# Fitting a minibinder to a bacterial four-helix bundle

How do you grip a surface where oily side chains lie among charged and polar ones? Burying carbon is usually favorable, but a polar group that loses its water needs a new partner. That is the problem posed by our target, a bacterial four-helix bundle protein.

Here is the target: MYVKSFRNLEVYKRARELSGVIFQITSGFPKEETYSLTDQVRRSSRSVGAQIAEAWGKRRYEKHFISKLTDADGEQLETQHWIETVMDCSYISEEVAKDLLKQYATIGKMLNSMMNKSESFCNNVVNEASPTDY

And here is our starting minibinder, 88 residues long: SKPRRVEDMERRLLEAARRLYEDGSPENVAAVNAVLAEIDADEEVTPGDALNIIKALAAQGWSGNMGINKTLASLQLILSKAKKRAAQ

This is the structural model for those sequences.
Amino acid sequence: MYVKSFRNLEVYKRARELSGVIFQITSGFPKEETYSLTDQVRRSSRSVGAQIAEAWGKRRYEKHFISKLTDADGEQLETQHWIETVMDCSYISEEVAKDLLKQYATIGKMLNSMMNKSESFCNNVVNEASPTDY
Amino acid sequence: SKPRRVEDMERRLLEAARRLYEDGSPENVAAVNAVLAEIDADEEVTPGDALNIIKALAAQGWSGNMGINKTLASLQLILSKAKKRAAQ
């Protein structure tokens, strides 16, 4: 699929929306967690989208593109760890935790698919007369 | 069991969520949000009520859908608020 901006990547849209869900859910956590669990899961969930955006900017260099997508995958795995921690603390119900874990697993599958198709994404930059839309 | 009012809100939420699951239109999002706002405003909703609504929605098998995920997140906040009320 032709993609003009990183904002149009389905994996980016999901990551961005999920970080908003994490922000919403963590607003109900105990104040004691503000600078610990809340901070950690917000930071990792927000980093997924940031790493995807950075990968997009590195499409000229396929190895760098893949490396940054790997970083994004690491951040979504870390977010899954924090969600399991949040569930262990009983800060969210099992049902909500399982749904979030499934959503981040989907992001992982999408990132792996992008890495498998990296040549396609990197060729689009080479074939364009000007830089991608900012 | 739960009051007839809570059963009615749960039923309406599940119906709105079903439509949202089938079609992510702004109208269906708004319909879900309207019922969520009604549940959120009801200070007689207990933690048990809120958890039962979460369980009922999760049981539909729509997990992984972004609209349903956002709905579950809102219900989780409602549950958290109900727990704080009950602890007072």

Every structure and binding outcome here is a computational prediction, with no assay behind it. Each variant carries mutations in the binder and is compared with the working design, the best one so far.

## Helix 4 and neighboring helix 3

Let's begin with L72->K and L77->F. The predicted effect is strongly negative. In the working design, L72 rests against the target's D99, and L77 against its Q24 and I25. You might expect lysine to suit an aspartate, but the variant has no reliable bound position, so we cannot tell what either new side chain does.

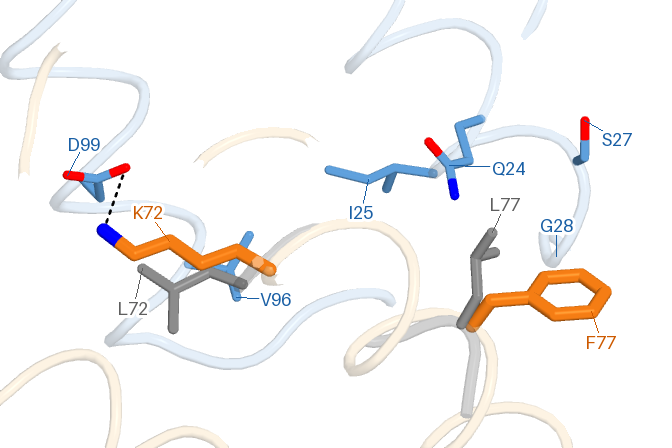
L77->F and L72->K near target Q24, I25 and D99, with old side chains gray, new ones orange and target residues blue. Throughout, dashed lines are the polar contacts of just the one model drawn; only those that persist from model to model count as bonds in the text.

Next come I54->M, K55->Q and L77->K, together predicted to impair binding severely. The binder's I54 originally grazes the target, while its K55 lies against target E95. Again, the variant cannot be placed with confidence. Putting a charge beside the target's oily I25 is one plausible cost.

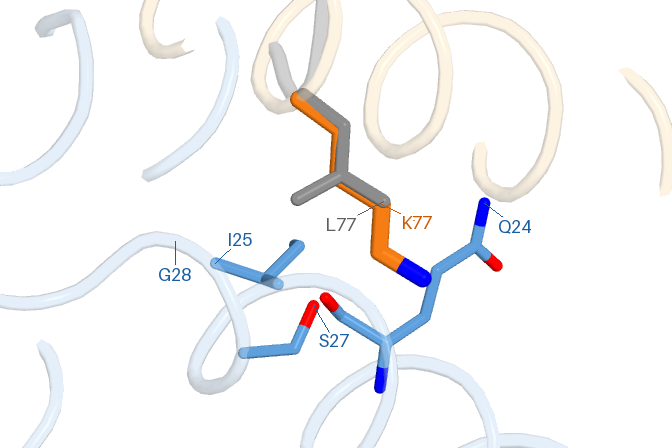
L77->K, overlaid on the working design's pose, near target Q24 and I25.

With L72->F and Q76->V, the binder is predicted to bind far more weakly. Its original Q76 sits against target I92 and hydrogen-bonds to both the backbone and side chain of target S93. Valine cannot supply those bonds, and phenylalanine adds bulk near target D99. Either might explain why no convincing complex emerges.

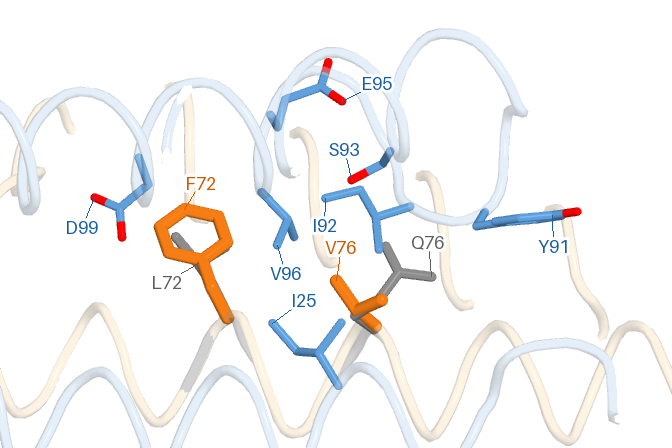
Q76->V and L72->F, overlaid on the working design's pose, near target I92, S93 and D99.

What about L51->P with K55->D? The predicted effect is sharply negative, and the docking is uncertain. The binder's L51 only brushes target S93 and E95, but proline can disrupt helix 3. Aspartate, meanwhile, would bring a like charge toward that glutamate.

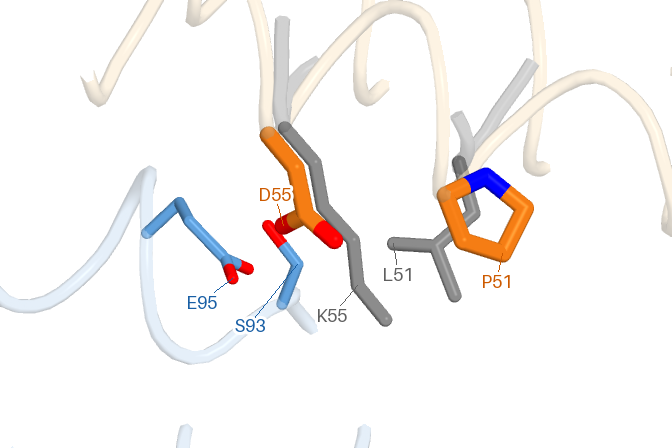
L51->P and K55->D, overlaid on the working design's pose, near target S93 and E95.

A73->L with Q76->R is predicted to impair binding greatly. The binder's small A73 tucks against target I25, where leucine may not fit, and arginine may miss glutamine's bonds to target S93. Without a dependable pose, both remain guesses.

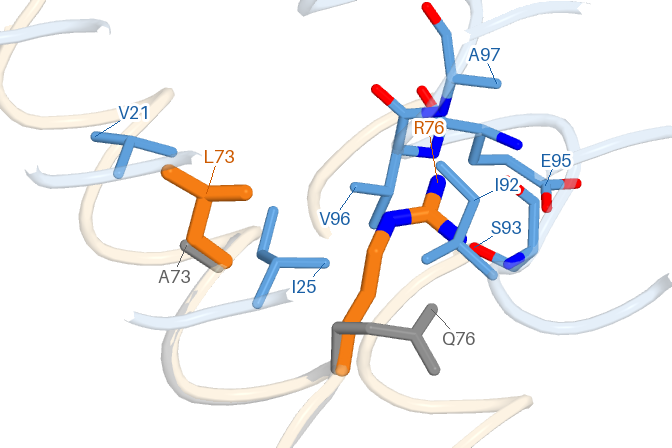
A73->L and Q76->R, overlaid on the working design's pose, near target I25, I92 and S93.

Now take K55->Q and S74->L. This variant is predicted to bind much more weakly, with no settled placement. The binder's S74 hydrogen-bonds to target Q24, which leucine's side chain cannot do. Removing the positive charge beside target E95 may also matter.

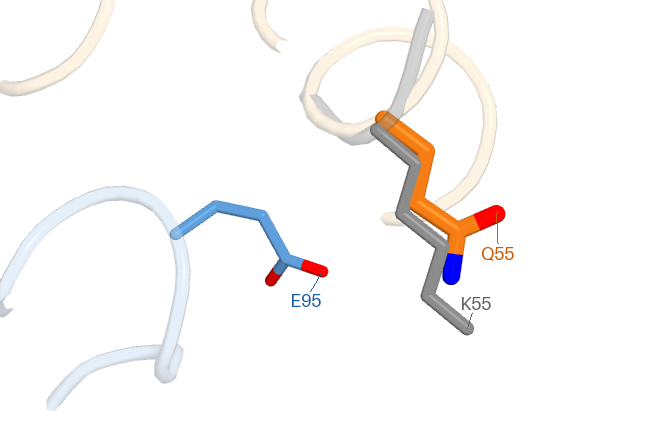
K55->Q, overlaid on the working design's pose, near target E95.

For Q76->L and K84->Y, the predicted effect is heavily negative. The modelled complex is unreliable, but the binder's K84 was only skimming target G28, so suspicion falls more naturally on losing glutamine's bonds to target S93.

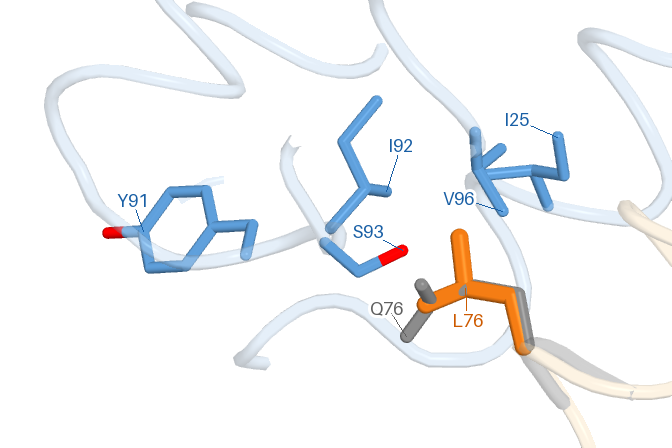
Q76->L, overlaid on the working design's pose, near target I92 and S93.

## The loop and its flanking helices

Combining L51->R, G64->K and N65->V is predicted to impair binding substantially. The binder's R51 stays marginal, as leucine was, and V65 gives up a faint contact with target Q103. Position 64 loses its backbone hydrogen bond to that glutamine, perhaps because the loop relies on glycine's flexibility. Binder S63 gains bonds to target D99 and Q103, apparently without compensating.

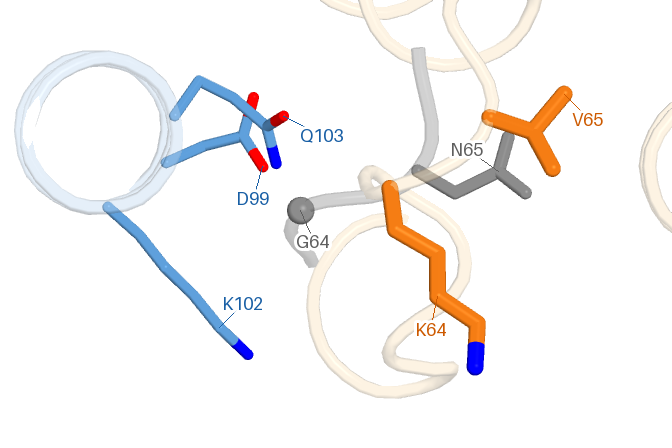
G64->K and N65->V near target D99, K102 and Q103.

A variant with A58->G, N69->D and K70->I is predicted to bind far more weakly. Originally, these positions meet target E95, meet target Q103 and graze target E17 and V21, respectively. We have no trustworthy new pose, but glycine may loosen helix 3, and the other mutations make the binder more negative near acidic target residues.

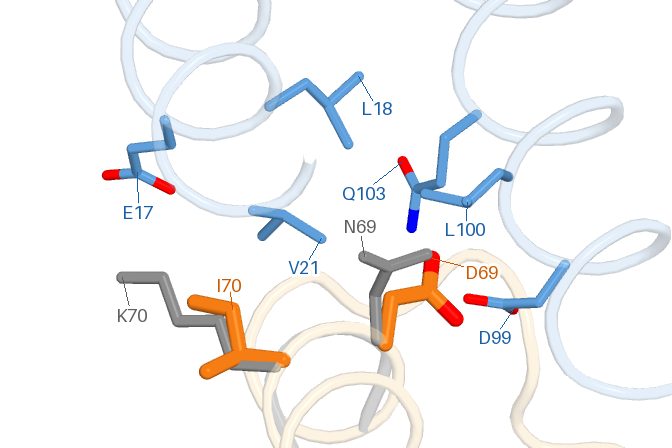
N69->D and K70->I, overlaid on the working design's pose, near target E17, V21, D99 and Q103.

Consider K55->R with S80->L. The predicted effect is strongly negative. Yet arginine adds a salt bridge to target E95, and leucine settles onto target G28, which serine hardly reached. Binder L77 does lose contact with target I25, but the contacts do not clearly explain so large a drop.

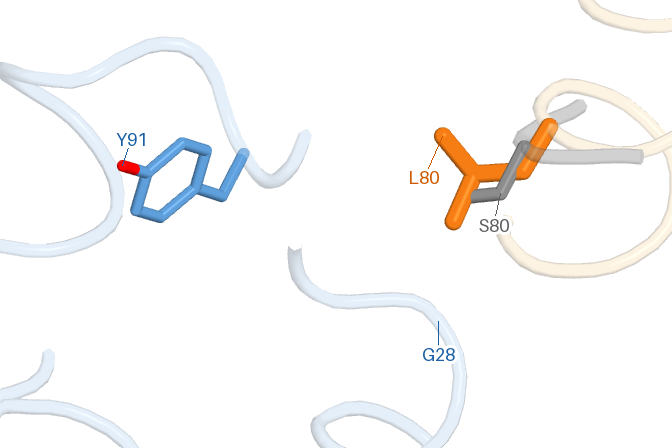
S80->L near target G28 and Y91.

Together, I54->R, N65->Q and M66->F are predicted to impair binding severely, leaving no credible docked arrangement. The first two positions had only glancing contacts, whereas binder M66 lay across target R14, E17 and L18. A rigid ring may follow that surface less easily than methionine.

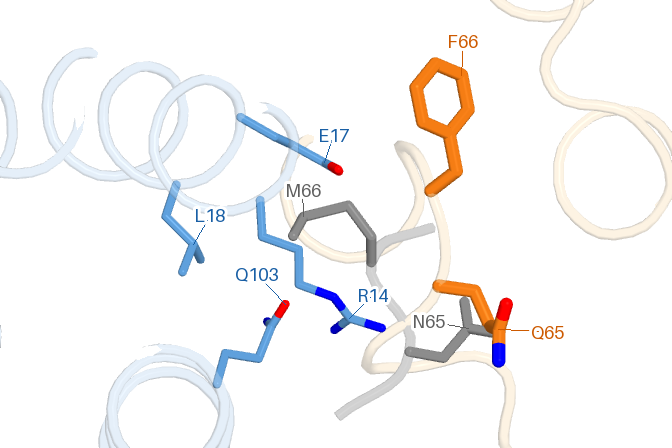
M66->F and N65->Q near target R14, E17, L18 and Q103.

Now take A58->S and S80->N. This pair is predicted to improve binding, and the variant becomes our working design. Binder position 58 still rests on target E95, and position 80 still just grazes target G28 and Y91. The contacts leave the gain unexplained, and neither mutation can claim it alone.

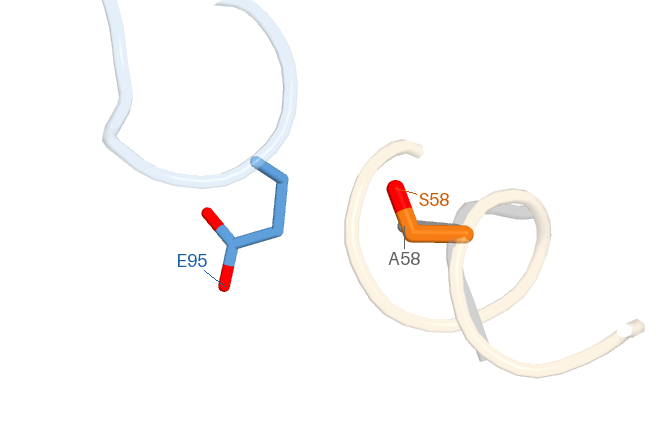
A58->S near target E95.

## Helix 2, the loop and the start of helix 4

On that background, N33->E, A34->R and M66->L have a negative predicted effect. Neither helix 2 position holds a contact with the target, before or after. Leucine keeps methionine's contact with target L18 but loses target E17, so shorter reach may contribute.

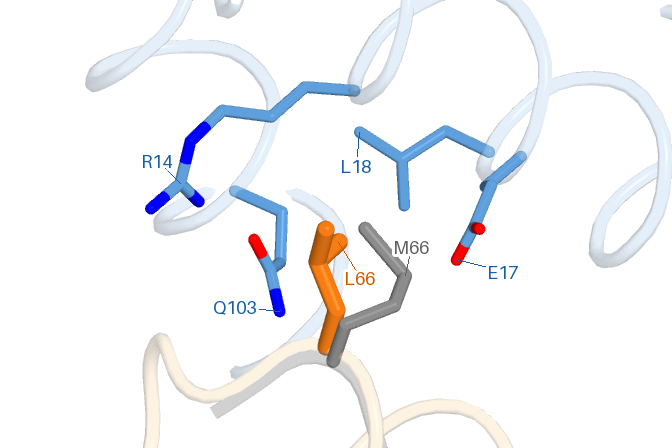
M66->L near target R14, E17 and L18.

What about N33->Q, W62->Y and N69->L? The variant is predicted to bind far more tightly, and all three mutations enter the working design. Binder positions 33 and 62 make no lasting target contact in either form. At 69, asparagine was lying against target D99 and Q103; leucine keeps both and adds target V21 and L100. Covering that hydrophobic patch is the likeliest explanation, though no variant tests the leucine alone.

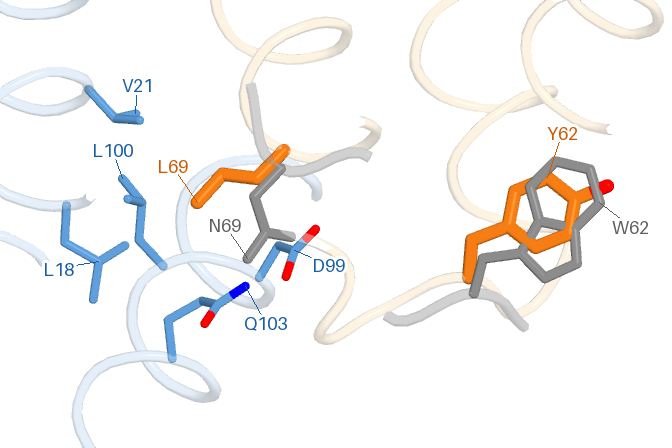
N69->L and W62->Y, with target V21, D99, L100 and Q103.

## Around the target's S93 and E95

With I54->K and S58->N, the predicted effect is sharply negative. Both binder positions had been resting on target E95; now lysine makes no stable contact and asparagine only brushes target S93 and V96. The binder seems to shift. Its helix 4 gains contacts with target Q24, S27 and G28, but its L72 leaves target D99 and its loop loses hydrogen bonds to target K102 and Q103.

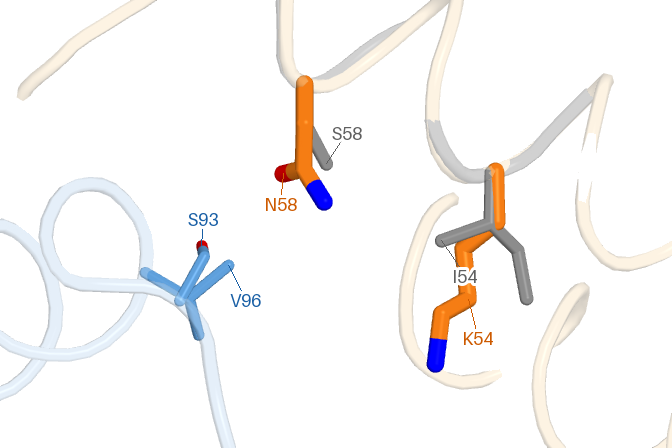
I54->K and S58->N near target S93 and V96, with the earlier binder overlaid on the new pose.

K55->I with Q76->M is predicted to impair binding greatly. Isoleucine scarcely reaches target E95, where lysine rested. Methionine lies against target I92, S93 and V96 but lacks glutamine's hydrogen bonds, and binder I54, S63 and L72 lose contacts too. Extra packing here seems a poor substitute for polar pairing.

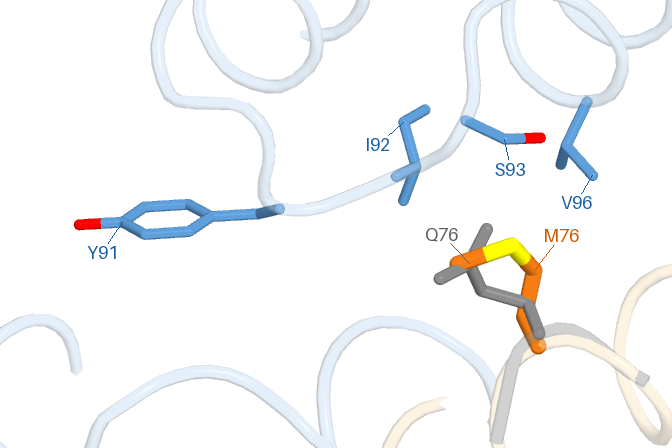
Q76->M near target I92, S93 and V96.

## The interface as a whole

The best design carries N33->Q, A58->S, W62->Y, N69->L and S80->N. It is predicted to bind far more tightly than the start, through a confidently modelled interface.

Here is its sequence: SKPRRVEDMERRLLEAARRLYEDGSPENVAAVQAVLAEIDADEEVTPGDALNIIKALSAQGYSGNMGILKTLASLQLILNKAKKRAAQ

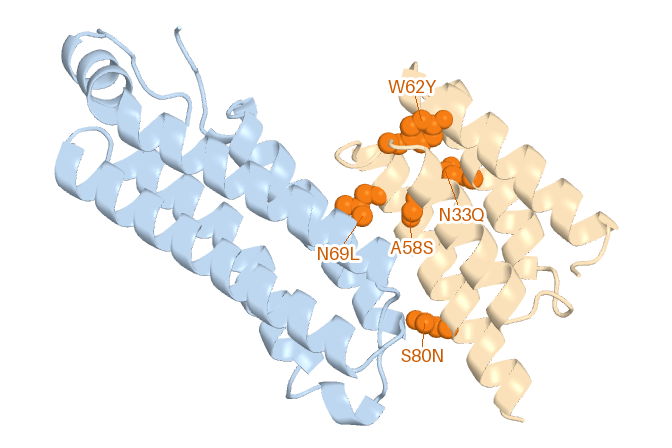
The final complex, with the target pale blue, the binder pale orange and side chains that differ from the start as orange spheres.

So what does this target want? Because mutations always came in groups, each preference is an inference. The predictions favor a hydrophobic face on the binder's helix 4: leucine at 69 against target V21 and L100, and a small alanine at 73 and leucine at 77 against target I25. Flexible methionine at 66 and leucine at 72 extend that face.

Around it, they favor matched polar partners: glutamine at 76 for target S93, serine at 74 for target Q24, and lysine at 70 for a salt bridge with target E17. In the binder's loop, S63 bonds to target K102, and the G64 backbone to target D99 and Q103. Its I54, K55 and S58 gather around target E95.

The predictions argue against trading those hydrogen bonds for oily contacts, enlarging the residues facing target I25, placing acids near the target's acids, or putting proline in helix 3. They favor carbon where the target offers carbon, with the polar partners around it kept in place.